Target, DUF4160 domain-containing protein from Phycisphaerae: MPVVFRVGSLVFYFYSNEGNEPPHIHVRKGKGENESVGKWWLADGSSVFAEGFTNAELRTIRSTVLTRRQELIDAWNTHFSN
Starting nanobody, numbered in sequence from its first residue: QVQLVESGGGVVQPGRSLRLSCAASGSLGYLDASGWYRQAPGKQRELVASIYGSRSYTNYADSVKGRFTISRDNSKNTMYLQMNSLKPEDTAVYYCYAIYDYSDDPLEVNLEEYWGQGTQVTVSS

The structures and rankings below are all computed: they say how good an interface looks in prediction, and no experiment has tested them.

### Trial 1: Y52D and N59T

Problem: The first baseline is the starting nanobody. In its CDR2, Y52 lies against the target's Y15, H26 and F49 and hydrogen-bonds to the target's E18, while N59 has no lasting contact. What happens with the replacements Y52D and N59T together?

Solution: The pair ranks far lower, so the baseline is unchanged. The model no longer places the binder with confidence, and no new contacts can be read. Aspartate has no aromatic ring to lay on Y15 and F49, and its negative charge would sit near E18. That probably matters more than N59T, though the two were not separated.

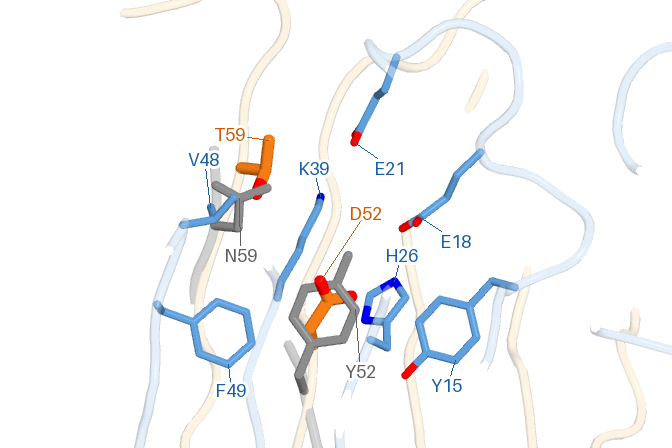
Close-up of Y52D and N59T, with the old side chains in gray, the new ones in orange and target residues including Y15, E18, H26 and F49 in blue. Only one of the repeated predictions is pictured each time, with dashes for its possible hydrogen bonds; a bond that most other predictions lack is treated as absent in the text.

### Trial 2: I99V

Problem: I99, in CDR3, rests on the target's Y15. Does the replacement I99V, which trims the side chain slightly, change the prediction?

Solution: Hardly at all: the variant ranks level with the baseline, which stays in place. V99 still rests on Y15, and the binder's S54 picks up a contact with the target's E33. Both side chains are nonpolar and similar in size, which likely explains the small effect.

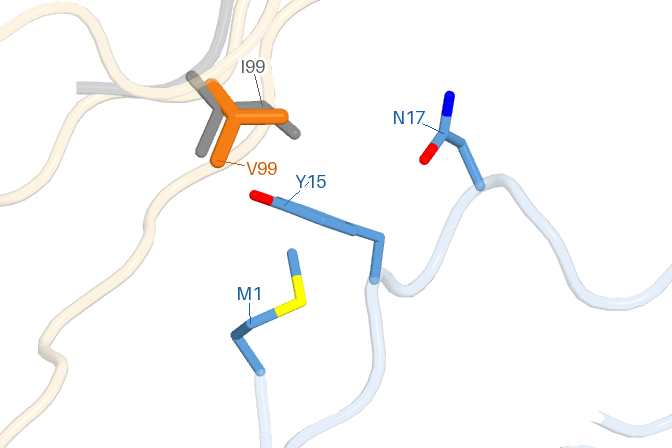
Close-up of I99V with target residues M1, Y15 and N17.

### Trial 3: S54H

Problem: S54, in CDR2, uses its side chain to hydrogen-bond to the backbone of the target's G32. Its own backbone bonds to E35, which it also touches. What does the larger ring of the replacement S54H do here?

Solution: No real change is predicted, and the baseline is kept. H54 contacts G32, E33 and E35 and keeps the backbone hydrogen bond to E35, but the side-chain bond to G32 is gone. The wider contact may roughly pay for the lost bond.

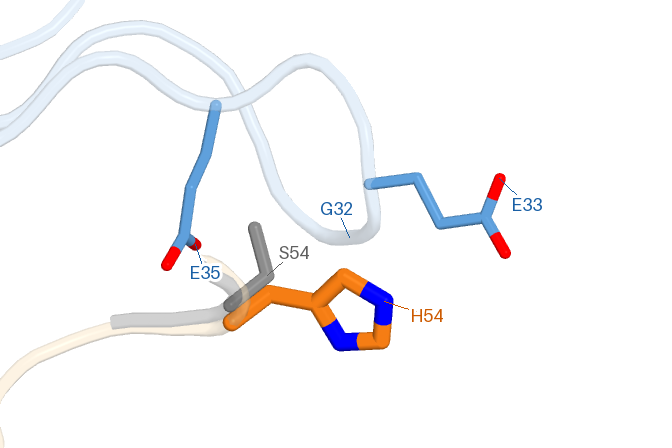
Close-up of S54H with target residues G32, E33 and E35.

### Trial 4: R55H and Y97H

Problem: R55, in CDR2, hydrogen-bonds through its side chain to the backbone of the target's E35. Y97, in CDR3, lies against the target's N17. Can histidine serve at both places, as R55H and Y97H?

Solution: The double replacement is expected to hurt, and it is not carried forward. H55 only grazes E33, E35 and E51, whereas H97 keeps its contact with N17 and adds a hydrogen bond to it. The weaker hold at position 55 is the likelier cause, since histidine is shorter than arginine and carries less positive charge beside these acids. The trial does not isolate it.

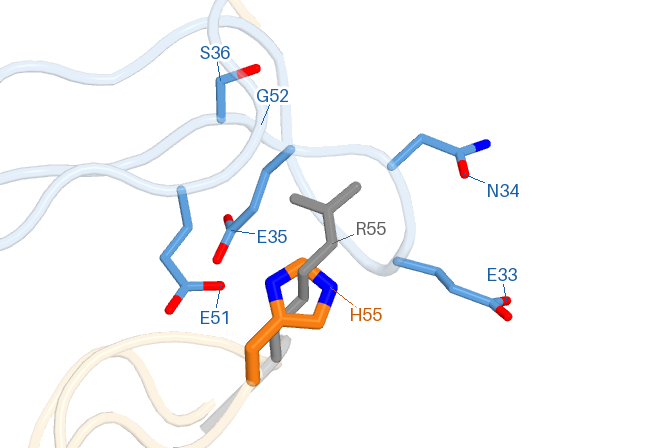
Close-up of R55H with target residues including E33, E35 and E51.

### Trial 5: E113T

Problem: E113, near the end of CDR3, makes only slight contact with the target's S16 and N17. Is a small, uncharged side chain a better neighbor for them, as in the replacement E113T?

Solution: Yes, by prediction: the variant ranks higher and becomes the new baseline. T113 hydrogen-bonds to S16, the binder's Y37 gains a hydrogen bond to N17, and S54 now touches E33. A compact polar side chain seems to suit this polar stretch of the target better than a charged one with no partner.

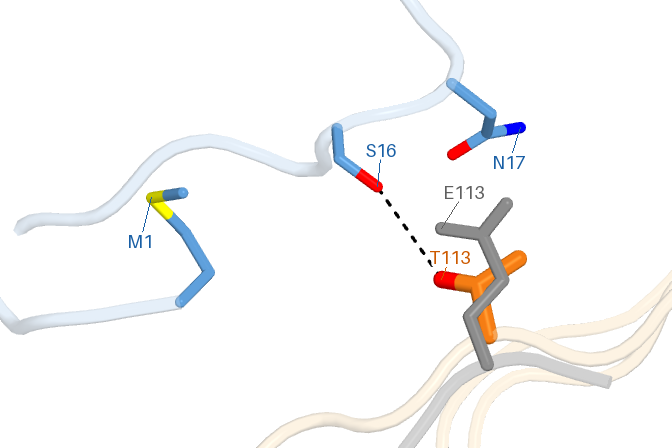
Close-up of E113T with target residues M1, S16 and N17.

### Trial 6: A33E and E108D

Problem: A33, in CDR1, sits against the target's Y15. E108, in CDR3, forms a salt bridge with the target's R6, and its backbone hydrogen-bonds to R28 and K31. What follows from A33E together with E108D?

Solution: A large predicted loss, so the baseline holds. D108 keeps all the listed contacts of E108, and E33 even adds a hydrogen bond to Y15. Yet Y52 loses both its contact with Y15 and its hydrogen bond to E18. The bulkier, charged E33 may disturb that neighborhood, but a share for E108D cannot be excluded.

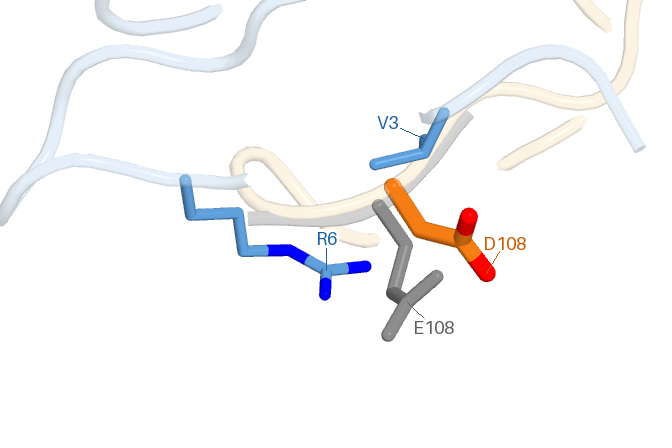
Close-up of E108D with target residues V3 and R6.

### Trial 7: P106R

Problem: P106, in CDR3, lightly touches the target's V11, G30 and K31. Would a long, positively charged side chain do more there, as in P106R?

Solution: It ranks lower, and proline stays. R106 does settle against G30, but its slight contacts with V11 and K31 are no longer seen. Placing a positive charge near K31, which is also positive, is a plausible reason for the loss.

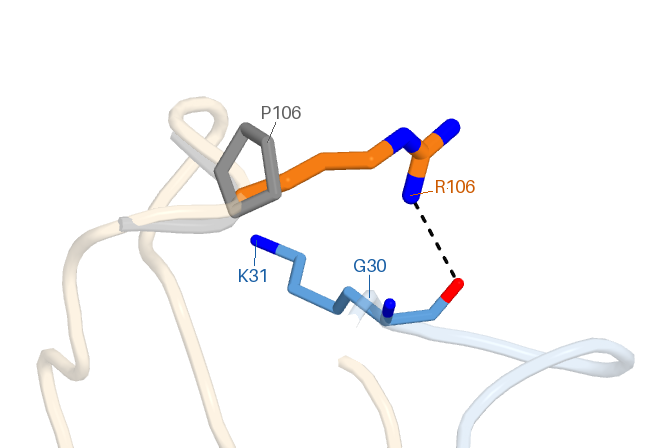
Close-up of P106R with target residues G30 and K31.

### Trial 8: D32S and I99T

Problem: D32, in CDR1, touches and hydrogen-bonds to the target's Y15 and forms a salt bridge with R28, but its negative charge also lies close to E35. I99 rests on Y15. What is the net effect of D32S with I99T?

Solution: A predicted gain, and both replacements enter the baseline. S32 keeps the hydrogen bond to Y15 but gives up the salt bridge, while T99 still rests on Y15. The binder's Y30 now reaches K31 and E35, although S54 loses its contacts with E33. Relief from the repulsion between D32 and E35 may outweigh the lost salt bridge, but the two replacements were not tried apart.

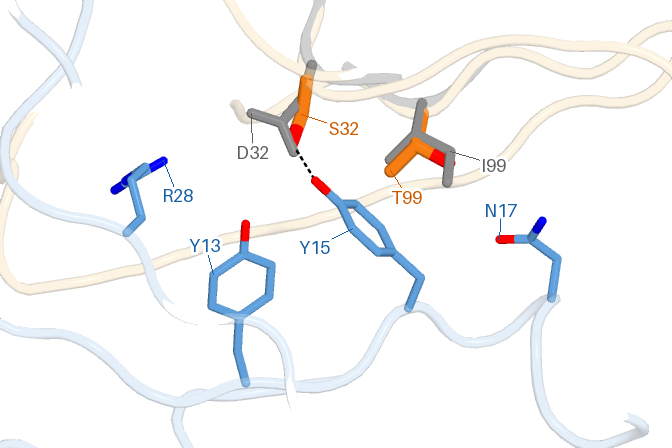
Close-up of D32S and I99T with target residues Y13, Y15, N17 and R28.

### Trial 9: G53V and L111W

Problem: G53, in CDR2, just brushes the target's E35 and V37. L111, in CDR3, lies on Y13 and Y15. Do bulkier side chains fill the interface better, as G53V and L111W?

Solution: The pair is expected to hurt badly, and the baseline is retained. W111 covers more of the target, adding M1 and R28, yet V53 has no lasting contact and Y30 loses its hold on K31 and E35. Added bulk may push neighboring parts out of place, though the contacts do not show which replacement is to blame.

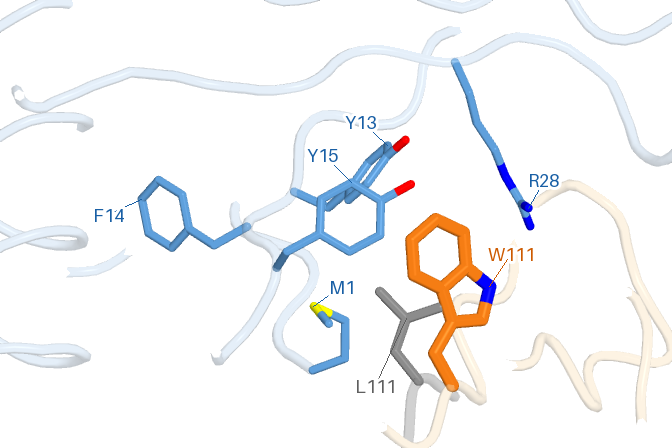
Close-up of L111W with target residues M1, Y13, F14, Y15 and R28.

### Trial 10: Y30T

Problem: Y30, in CDR1, touches the target's K31, G32 and E35, with hydrogen bonds to E35 and to the backbone of G32. How much depends on it, if the replacement is Y30T?

Solution: Little, it seems: the ranking is about even, and the baseline keeps its tyrosine. T30 has no lasting contact with the target, and D101 no longer touches K31. In return, S54 contacts E33 and hydrogen-bonds to its backbone, which may make up for the loss.

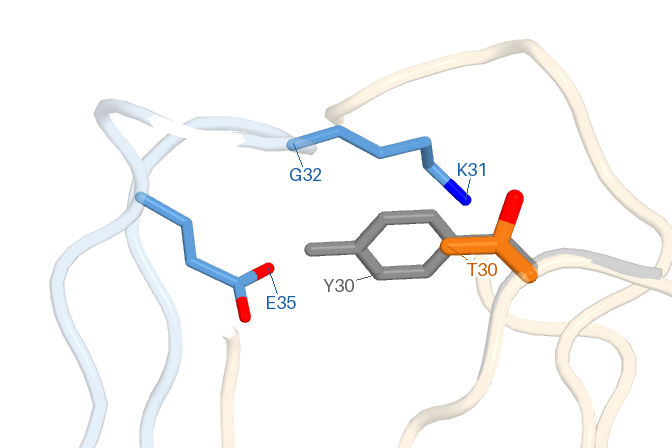
Close-up of Y30T with target residues K31, G32 and E35.

### Trial 11: T58R and V109P

Problem: T58, in CDR2, has no lasting contact with the target. V109, in CDR3, lies against P2, V3 and Y13. What do T58R and V109P bring as a pair?

Solution: The pair ranks higher and becomes the baseline. R58 still makes no lasting contact, while P109 rests on V3 and V11. P106 gains contact with K31, and E108 loses its backbone hydrogen bond to R28. Proline is nonpolar, as valine is, so it suits V3 and V11. Beyond that, the contacts do not explain the gain or divide the credit.

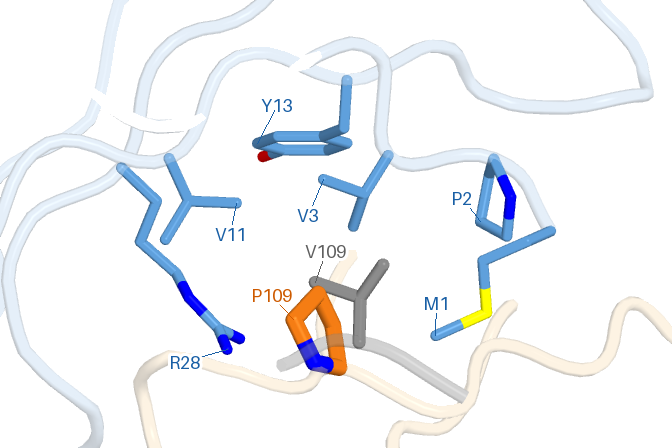
Close-up of V109P with target residues including V3, V11 and Y13.

### Trial 12: R55K and Y97N

Problem: In the current baseline, R55 hydrogen-bonds to the backbone of the target's E35 and lies against E51, while Y97 rests on N17. Is the positive charge enough at 55, and a small polar group at 97, with R55K and Y97N?

Solution: The prediction is a loss, and neither is adopted. K55 bonds to the backbone of E33 instead and leaves E51, while N97 barely reaches N17. Asparagine is smaller than tyrosine and has no ring to cover N17, so both positions may contribute.

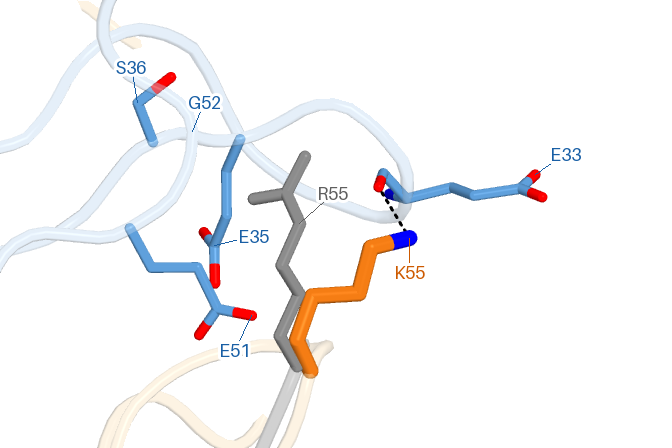
Close-up of R55K with target residues including E33, E35 and E51.

### Trial 13: Y52R

Problem: Y52 now touches the target's Y15, E18, H26 and F49 and hydrogen-bonds to E18. Could a positive charge facing E18 replace the ring, as in Y52R on its own?

Solution: It ranks far lower, and Y52 remains. The binder can no longer be placed reliably, so no contact of R52 can be trusted. Attraction to E18 evidently does not make up, in the model, for the aromatic surface lost beside Y15, H26 and F49.

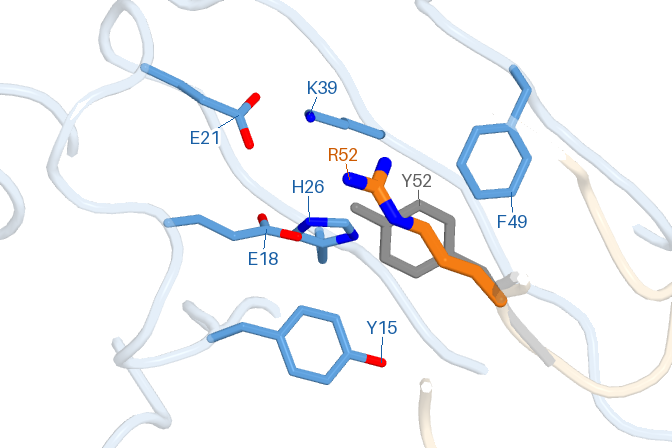
Close-up of Y52R, laid onto the earlier design's pose, with target residues including Y15, E18, H26 and F49.

### Trial 14: Y52L and L111R

Problem: Y52 has the same contacts as before, and L111 lies on Y13 and Y15. Does a nonpolar side chain suffice at 52 while 111 takes a charge, as Y52L and L111R?

Solution: A steep loss is predicted, with no dependable placement of the binder, and the baseline does not move. Leucine is greasy but has neither ring nor hydroxyl, and arginine puts a charge where a nonpolar side chain had covered two tyrosines. Either could be responsible.

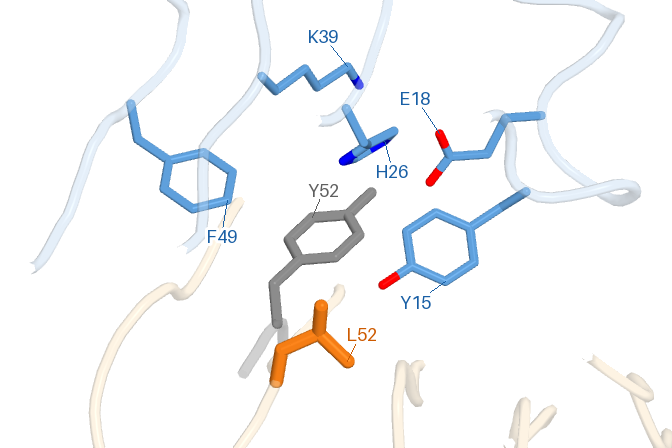
Close-up of Y52L, laid onto the earlier design's pose, with target residues Y15, E18, H26, K39 and F49.

### Trial 15: Y52T

Problem: If the hydroxyl is kept but the ring removed, as in Y52T alone, can the contacts with Y15, E18, H26 and F49 survive?

Solution: They do not, and the variant ranks far below the baseline. The binder shifts on the target, leaving T52 with faint contacts to W41, D44 and S46, and Y30 loses its bonds to G32 and E35. Threonine is probably too small to cover the surface that tyrosine did.

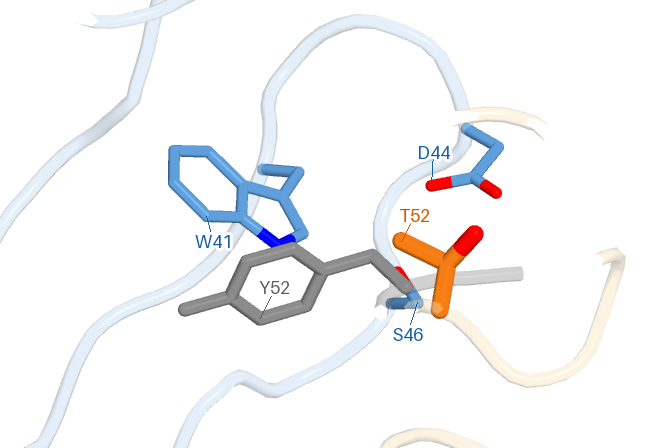
Close-up of Y52T, with the old binder laid onto the new pose and target residues W41, D44 and S46.

### Trial 16: R55E and Y97A

Problem: R55 bonds to the backbone of E35 and touches E51, and Y97 lies on N17. What if the charge at 55 is reversed and the ring at 97 removed, with R55E and Y97A?

Solution: The pair is expected to hurt severely, and it is dropped. No trustworthy pose remains from which to read contacts. Glutamate near E35 and E51 would bring like charges together, a likely source of trouble, while alanine strips away most of the surface over N17. Their shares are unknown.

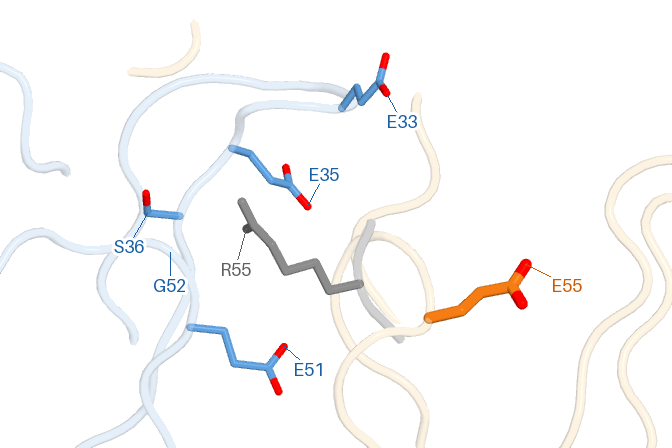
Close-up of R55E, laid onto the earlier design's pose, with target residues including E33, E35 and E51.

### Trial 17: R55Y and E108I

Problem: R55 has the contacts just described, and E108 holds the target's R6 in a salt bridge. Can uncharged side chains take over, as R55Y and E108I?

Solution: This pair ranks lower, and the baseline stands. Y55 finds no lasting contact, and I108 only skims R6. Nearby, S54 loses its side-chain bond to G32 and its contact with E35, and Y57 leaves E51. Isoleucine cannot form a salt bridge with R6, which may account for part of the loss.

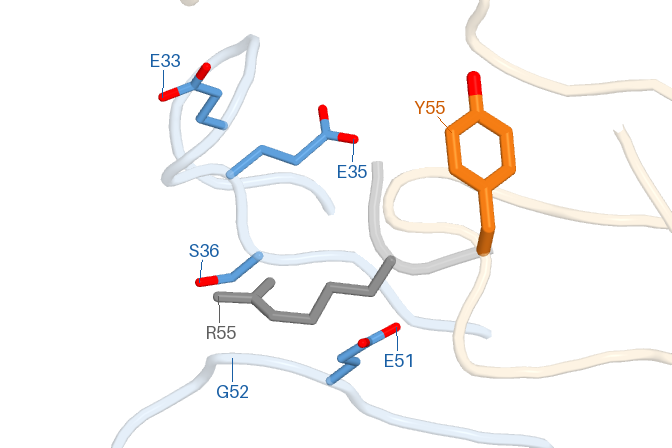
Close-up of R55Y with target residues including E33, E35 and E51.

### Trial 18: Y57F and D101E

Problem: Y57, in CDR2, lies against the target's F49 and E51. D101, in CDR3, forms salt bridges with R28 and K31. Do close relatives do as well, as Y57F and D101E?

Solution: Not in the prediction, which shows a loss, so neither is kept. F57 stays on F49 but leaves E51. E101 keeps R28 and still touches K31, without the salt bridge to it. Losing the tyrosine's hydroxyl and one charge pairing may both count.

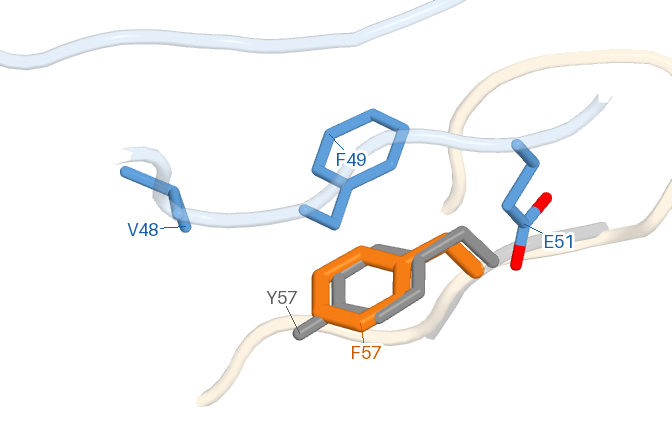
Close-up of Y57F with target residues V48, F49 and E51.

### The best design

The overall best is the baseline set in trial 11, which carries E113T, D32S, I99T, T58R and V109P. It ranks far above the starting nanobody, with a confidently predicted interface.

Final nanobody: QVQLVESGGGVVQPGRSLRLSCAASGSLGYLSASGWYRQAPGKQRELVASIYGSRSYRNYADSVKGRFTISRDNSKNTMYLQMNSLKPEDTAVYYCYATYDYSDDPLEPNLETYWGQGTQVTVSS

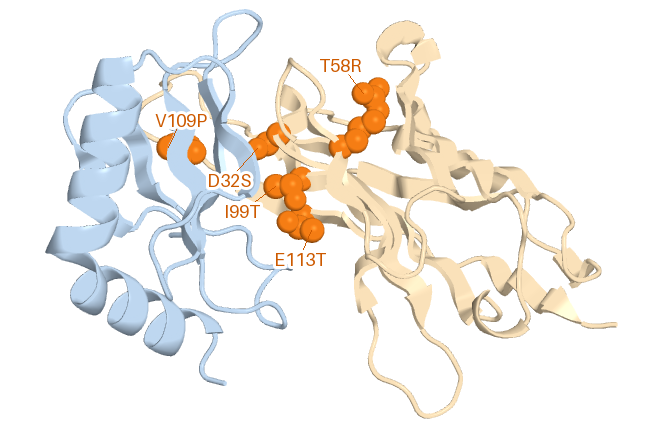
The whole final complex, with the target in pale blue, the binder in pale orange and the side chains that differ from the start as orange spheres.

### What this target wants from a binder

The predictions most clearly favor tyrosine at 52, where a ring and a hydroxyl meet Y15, E18, H26 and F49. Aspartate, arginine, leucine and threonine all rank far lower there, two of them as lone replacements. Arginine at 55 also looks valuable beside E35 and E51: histidine, lysine, tyrosine and glutamate all lose, though always with a second replacement.

Around the target's basic R6, R28 and K31, the model favors acids at 108 and 101 and disfavors arginine at 106. Near E35, an uncharged serine at 32 appears preferable to aspartate, and a small polar threonine at 113 suits S16 and N17. Nonpolar side chains fit at 109, against V3 and V11, and at 111, over Y13 and Y15, where neither extra bulk nor charge has paid off in combination. Tyrosines at 57 and 97 are also worth keeping, with less certainty. Positions 30, 54 and 99 tolerate change, so they offer more freedom. What to avoid is losing the ring at 52, placing acids near E35 and E51, and assuming that more contact means a better design.